# Substitutions in a nanobody designed against an AMMECR1 domain

The target was a bacterial AMMECR1 domain-containing protein: MRHTDEERKTLLSAAREVITAATEGRTPRLPEPPPRLLEPGGAFVTLHKRGALRGCIGHILADRPLWEVVQEMAYESAFRDPRFPPVTGPEVPLLDIEISILSSLFPIAPEEVEVGTHGLLIRKGWHSGLLLPQVPVEQGWDRETFLAHTCLKAGLPPDAWKSPDAQLFGFTAEVFGERDYE

The starting nanobody, numbered sequentially rather than by an antibody scheme, was: QVQLVESGGGLVQPGGSLRLSCAASGRGFSLYSMNWVRQPPGKGLEWVSGIWNPNGAKVYADSVEGRFTIIRDNDKKMVYLQMTSLKTEDTAVYYCAKDDGRIYGGKPRFESEGQGTQVTVSS

Folding the sequences together gives this model.
């Protein structure tokens, strides 16, 4: 169920204000959100700088209001992604912010996976890995290649999705970014 | 903010039984995948069993399959590990761990915040 442009812009502005305020050592100045943003939801916040990935952290459970999740994931993506140093004040104007709002996870058979529609999570033992639905499209992967790379993300052999011990879950995402509105 | 408290450990003879408990507090317990892990003396953490969402699948390490049963009670916010046919090799500190859905670089993080409960199996 798609969010309105007002709801999407509110989330994007909140993400930017959280990051900006943190680099300035102050409390974010946030409005009262539209009521729908108080419903539970999962989300990723993705940061790019000059077209390159700069941070991407998400929370996939719908256990807290989407409004709170987006704020937290904005902070985590900017300052707590272990692949990158914390975002600095001079970097903030160079960032592009993208939000991915996730559906609930559902069990999915490998033959039901649709590139361009589904993100994937695979689990086997203590191994787990997730890829967002835009990833195989951006990479030009077919279904089996997408499944294999999801396994590799989990630290599993590329054919682990064929194992009866493995659990495969699908999800969909509503993806929007600051570039959509200027 | 979910806190986890383990209990139910003790000293037991080989072949004996114990039931470990993990009490959770906070919102959203029913949404989390839950696991038992253990740390044998002088060794690192070893995964034992899990209940995984969304389908509620119960999974076990090969070394405990057929002997241990994981049980979840969402109303009481409890996870249990029913252990039978205990062996000296099962001696360890047992922890419960949640997967609260946080993803860093495409990988979840598991949290164990409890002090664990000691199981000692000796003749």
């Amino acid at each position: 169920m798609r969010h309105t442009d007002e709801e999407r812009k509110t989330l994007l502005s909140a993400a930017r204000e959280v990051i900006t305020a943190a680099t300035e050592g102050r409390t974010p100045r946030l409005p009262e959100p539209p009521p729908r943003l108080l419903e539970p939801g999962g989300a990723f916040v993705t940061l790019h700088k000059r077209g390159a990935l700069r941070g991407c952290i998400g929370h996939i459970l719908a256990d807290r209001p989407l409004w709170e999740v987006v704020q937290e994931m904005a902070y985590e993506s900017a300052f707590r992604d272990p692949r990158f140093p914390p975002v600095t004040g001079p970097e903030v104007p160079l960032l592009d912010i993208e939000i991915s709002i996730l559906s609930s996870l559902f069990p999915i058979a490998p033959e039901e996976v649709e590139v361009g529609t589904h993100g994937l999570l695979i689990r086997k033992g203590w191994h787990s890995g997730l890829l967002l639905p835009q990833v195989p499209v951006e990479q030009g992967w077919d279904r089996e290649t997408f499944l294999a790379h999801t396994c590799l993300k989990a630290g599993l052999p590329p054919d682990a999705w064929k194992s009866p011990d493995a659990q495969l879950f699908g999800f969909t995402a509503e993806v929007f970014g600051e570039r959509d509105y200027e | 903010q979910v806190q986890l408290v383990e209990s139910g450990g003790g000293l037991v003879q080989p072949g004996g039984s114990l039931r470990l408990s993990c009490a959770a507090s906070g919102r959203g317990f029913s949404l989390y995948s839950m696991n038992w892990v253990r740390q044998p003396p002088g060794k690192g953490l070893e995964w034992v069993s899990g209940i995984w969402n969304p389908n509620g699948a119960k999974v076990y390490a090969d070394s405990v399959e057929g002997r241990f049963t994981i049980i979840r009670d969402n109303d009481k916010k409890m996870v249990y590990l029913q252990m039978t046919s205990l062996k000296t090799e099962d001696t360890a500190v047992y922890y419960c761990a949640k997967d609260d859905g946080r993803i860093y670089g495409g990988k979840p993080r598991f949290e164990s915040e409890g002090q664990g409960t000691q199981v000692t199996v000796s003749s």

All structures and binding effects here were computed, and confirming them would take experiments.

## Round 1: p.Gly105Arg

The prediction for p.Gly105Arg was that binding went down. Binder Gly105 had only brushed target Cys56, Ile57, Arg83 and Lys153, and the arginine variant could not be placed reliably. A long, positively charged side chain was plausibly repelled by Arg83 and Lys153. The starting design remained the parent sequence.

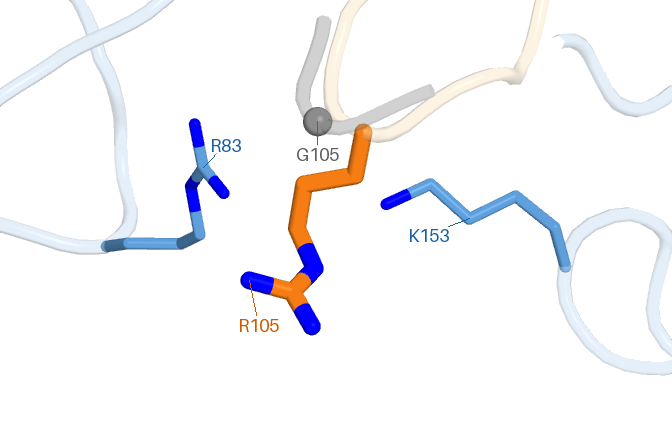
p.Gly105Arg near target Arg83 and Lys153, with the old residue in gray, the new side chain in orange and target residues in blue. Only one of the repeated predictions is pictured each time, with dashes for its possible hydrogen bonds; some don't hold up in repeat predictions, and the text doesn't count them.

## Round 2: p.Asn53Lys

Relative to the parent sequence, p.Asn53Lys was predicted to be detrimental to binding and was dropped. Binder Asn53 had made a backbone hydrogen bond with target Arg123, whereas lysine left the binding geometry uncertain. Added positive charge near that arginine may have been responsible.

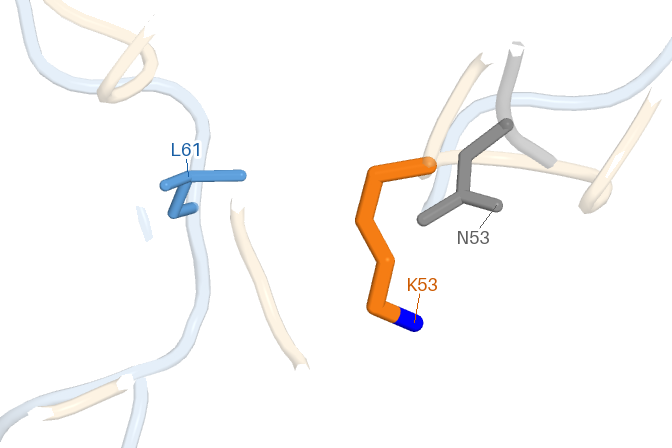
p.Asn53Lys, shown with target Leu61.

## Round 3: p.Leu31Arg

The substitution p.Leu31Arg lowered the binder's computed affinity and was discarded. Binder Leu31 had rested against target Asp63. Although arginine can pair with aspartate, no dependable complex emerged, so the contacts did not explain the loss. A nearby opposite charge was no guarantee of a salt bridge.

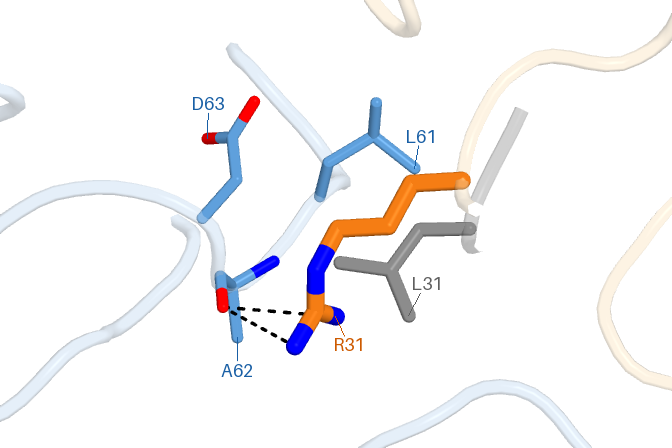
p.Leu31Arg beside target Leu61, Ala62 and Asp63.

## Round 4: p.Lys107Val

With p.Lys107Val, the modelled complex stayed about as strong as before. Both lysine and valine merely grazed target Ser128 and Lys153, suggesting that this side chain contributed little. Elsewhere, binder Gly105 gained a backbone hydrogen bond to target Lys153, while binder Asn53 lost its bond to target Arg123. The parent sequence was unchanged.

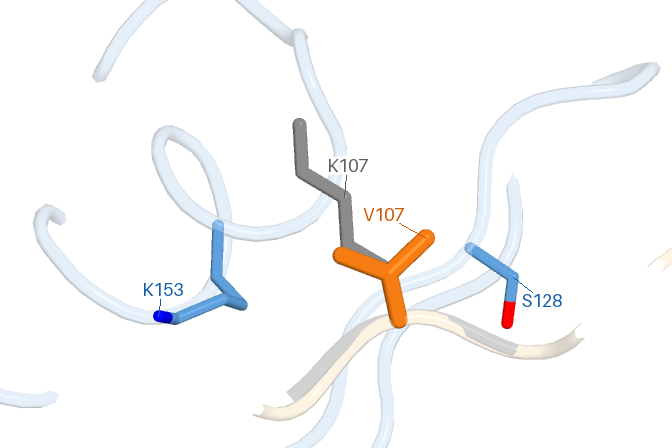
p.Lys107Val with target Ser128 and Lys153.

## Round 5: p.Gly106Leu

The computed effect of p.Gly106Leu on binding was unfavorable. Binder Gly106 had shared a main-chain hydrogen bond with target Leu130, and the leucine variant had no trustworthy placement. Such a close approach of two backbones probably left little room for a side chain. Glycine was retained.

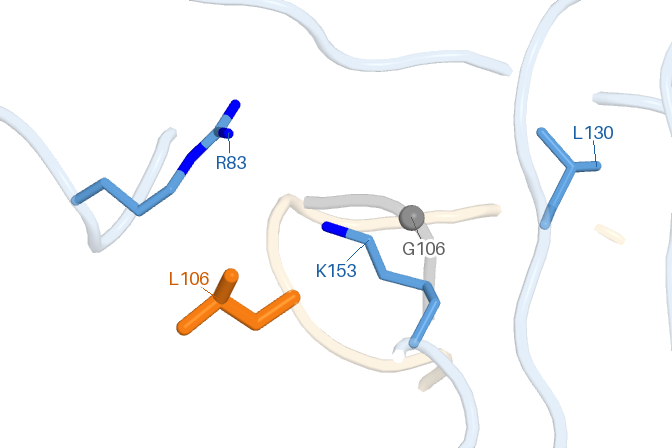
p.Gly106Leu laid onto the parent's pose, with target Arg83, Leu130 and Lys153.

## Round 6: p.Gly105Asn

For p.Gly105Asn, predicted binding went up. Where glycine had made only glancing contact, binder Asn105 lay against target Arg83 and hydrogen-bonded to both it and Lys153. A compact, neutral amide can accept hydrogen bonds from basic groups, which may explain why it fared better than arginine. Binder Asn53 lost its backbone bond to target Arg123, but the variant still became the parent sequence.

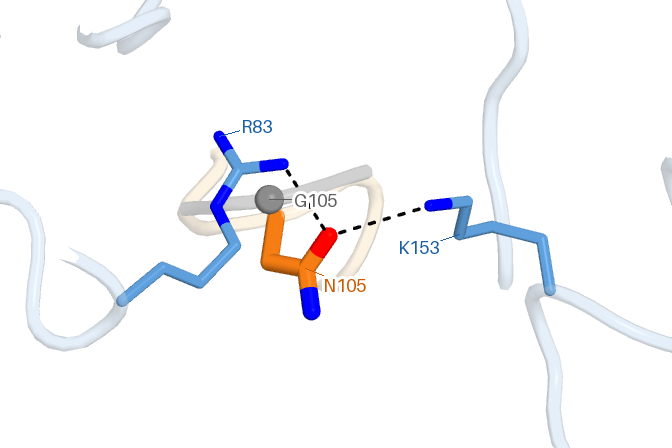
p.Gly105Asn alongside target Arg83 and Lys153.

## Round 7: p.Gly101Val

Against the new parent sequence, p.Gly101Val was predicted to be highly detrimental to binding and was rejected. The backbone of binder Gly101 had hydrogen-bonded to that of target Ile60; with valine, no convincing arrangement was found. A branched side chain may have crowded the surface or disfavored the loop shape that glycine allowed.

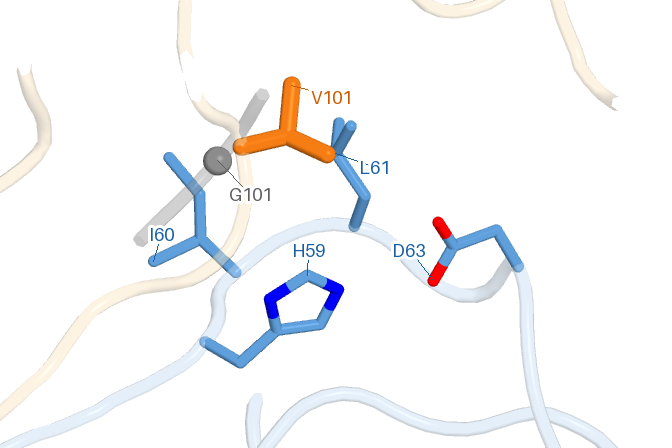
p.Gly101Val superimposed on the parent's pose, with target His59, Ile60, Leu61 and Asp63.

## Round 8: p.Asn53Glu

The substitution p.Asn53Glu left expected affinity essentially unchanged and was not adopted. By now binder Asn53 only skimmed target Phe169, and glutamate made similarly marginal contact with Phe169 and Arg123, forming no salt bridge. Its tolerance was consistent with positive charge having been lysine's problem here.

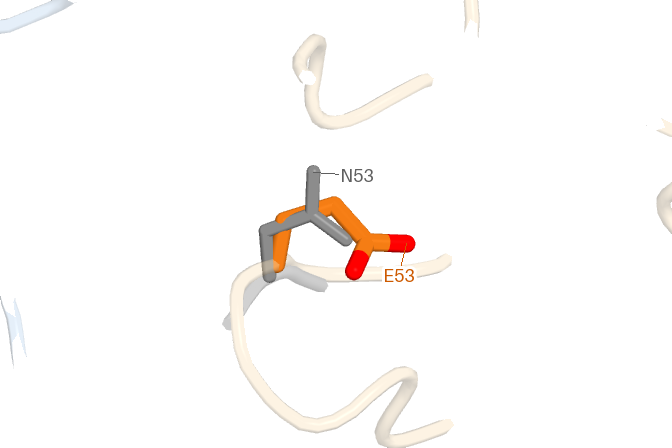
p.Asn53Glu, with no target residue near enough to be drawn.

## Round 9: p.Ile103Thr

Owing to p.Ile103Thr, the modelled complex weakened greatly. Binder Ile103 had nestled against target Phe44 and Ile60 while its backbone bonded to that of Gly58. The threonine variant could not be positioned with confidence. Threonine is also branched, but smaller and polar, so it probably covered this hydrophobic patch poorly. Isoleucine stayed.

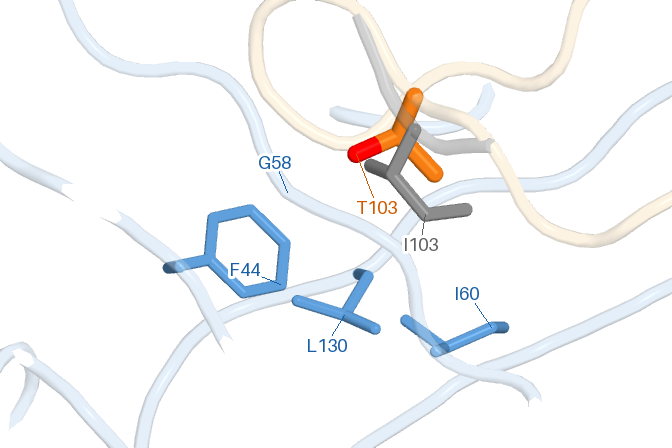
p.Ile103Thr among target Phe44, Gly58, Ile60 and Leu130.

## Round 10: p.Tyr104Ile

The predicted effect of p.Tyr104Ile on binding was favorable. Binder Tyr104 had leaned on target Ile57 and hydrogen-bonded to Glu76. Isoleucine gave up that bond but packed against both Ile57 and Pro82, and binder Asn53 regained its backbone bond to target Arg123. Nonpolar fit apparently mattered more here than tyrosine's hydroxyl. The substitution joined Asn105 in the parent sequence.

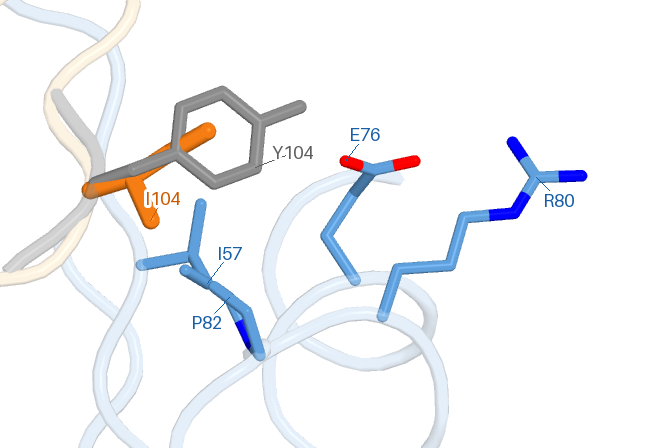
p.Tyr104Ile with target Ile57, Glu76, Arg80 and Pro82.

## Round 11: p.Pro108Leu

For p.Pro108Leu, computed binding rose sharply. Binder Pro108 had packed only against target Ser128. Leucine reached Leu121 and Arg123 as well, and added a backbone hydrogen bond to Ser128. Its longer side chain and its backbone NH, which proline lacks, may both have helped.

Contacts also shifted elsewhere. Binder Pro54 met target Phe106, binder Val59 met target Gln167, and binder Asn55 exchanged target Phe169 for Pro107. Binder Trp52 lost contact with target Gly125, and binder Asn53 again lost its backbone bond. This variant became the parent sequence.

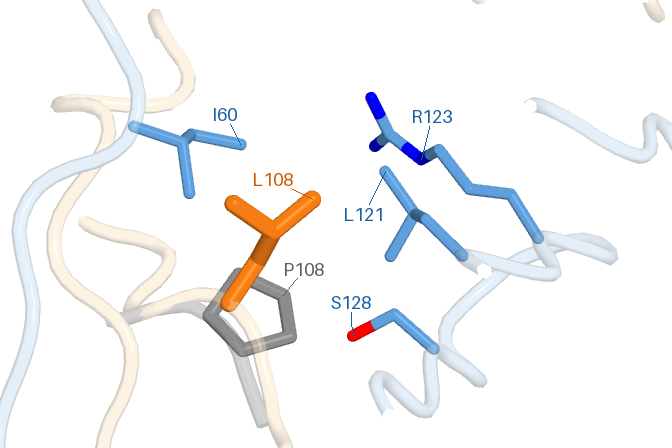
p.Pro108Leu near target Ile60, Leu121, Arg123 and Ser128.

## Round 12: p.Gly106Arg

Relative to that parent sequence, p.Gly106Arg was expected to be severely detrimental to binding and was set aside. Binder Gly106 had still paired with the backbone of target Leu130, and arginine, like leucine earlier, yielded no reliable binding mode. Two such different replacements faring poorly pointed to a need for glycine's size or flexibility.

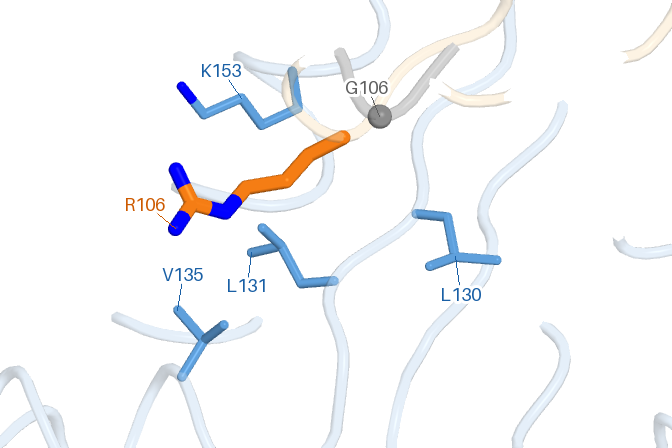
p.Gly106Arg with target Leu130, Leu131, Val135 and Lys153.

## Round 13: p.Asn105Gly

The reversion p.Asn105Gly kept predicted affinity about the same. The hydrogen bonds to target Arg83 and Lys153 disappeared, leaving faint contact with those residues and Cys56, so the contacts did not account for the result. Perhaps binder Ile104 and Leu108 now held the loop well enough to make asparagine dispensable. The parent sequence kept Asn105.

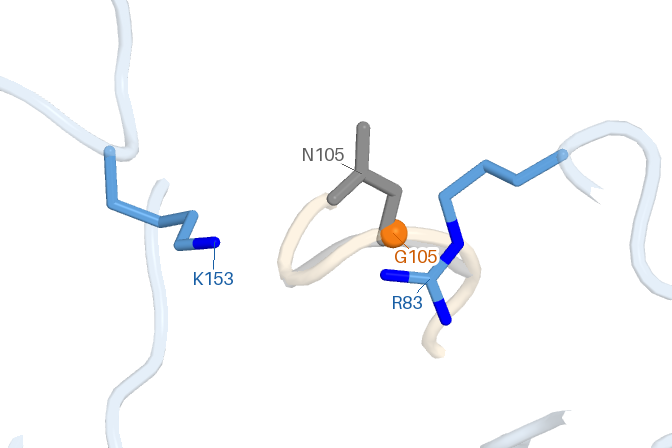
p.Asn105Gly next to target Arg83 and Lys153.

## Round 14: p.Pro54Leu

With p.Pro54Leu, the modelled complex became much weaker. Binder Pro54 had fitted against target Leu105, Phe106 and Phe169, and leucine lost Phe106. Binder Leu45, Trp52 and Asn55 also lost contact with target Trp126, Lys124 and Pro107, respectively, although Trp52 picked up Phe169. These scattered losses suggested that proline's rigid ring helped seat the binder. Proline was kept.

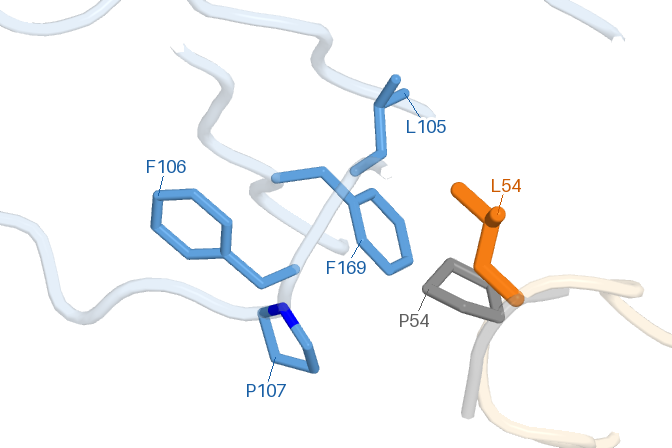
p.Pro54Leu beside target Leu105, Phe106, Pro107 and Phe169.

## Round 15: p.Leu108Val

The computed effect of p.Leu108Val on binding was unfavorable, and leucine remained. Valine preserved the packing and backbone hydrogen bond with target Ser128 but fell short of Leu121 and Arg123, while binder Pro54 lost target Phe106. The backbone bond alone therefore seemed insufficient to explain leucine's advantage; its reach probably counted too.

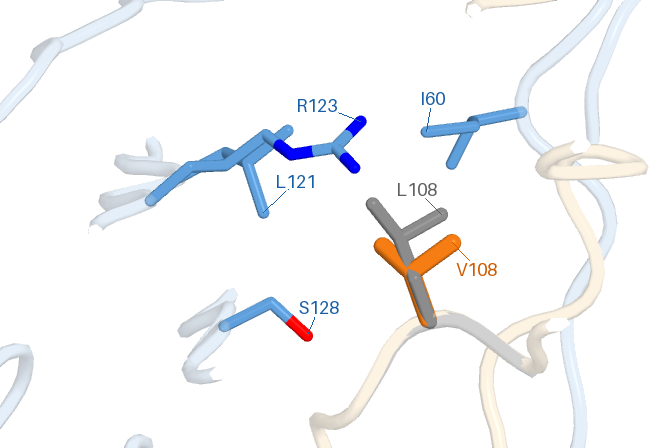
p.Leu108Val with target Ile60, Leu121, Arg123 and Ser128.

## The resulting design and the target's preferences

The best design carried p.Tyr104Ile/p.Gly105Asn/p.Pro108Leu. Its interface was modelled with confidence, and it was predicted to bind far better than the starting nanobody.

Its sequence was: QVQLVESGGGLVQPGGSLRLSCAASGRGFSLYSMNWVRQPPGKGLEWVSGIWNPNGAKVYADSVEGRFTIIRDNDKKMVYLQMTSLKTEDTAVYYCAKDDGRIINGKLRFESEGQGTQVTVSS

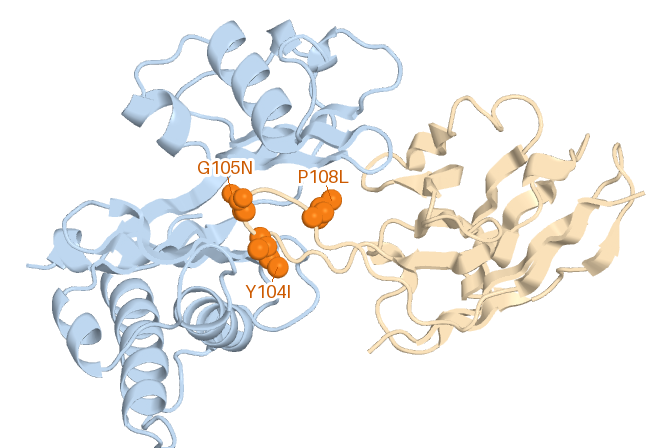
The final complex, with the target in pale blue, the binder in pale orange and side chains that differ from the start as orange spheres.

The predictions favored a binder whose CDR3 loop combined hydrophobic side chains with close backbone pairing. Binder Ile103 covered target Phe44, Ile60 and Leu130, binder Ile104 suited target Ile57 and Pro82, and binder Leu108 was long enough to reach target Leu121 and Arg123. Glycine was preferred at binder positions 101 and 106, where the backbones met, and outside that loop proline was preferred at 54.

Binder Asn105 offered a neutral partner for target Arg83 and Lys153, though its benefit depended on the surrounding sequence. Binder Asp99 and Arg102 supplied salt bridges, and binder Val37, Leu45, Trp47 and Phe110 gathered around target Trp126, but none of those six was varied.

The predictions argued against bulky replacements for the two glycines, a small polar residue at binder position 103, a shorter side chain at 108, leucine at 54, and long basic side chains at 31, 53 or 105.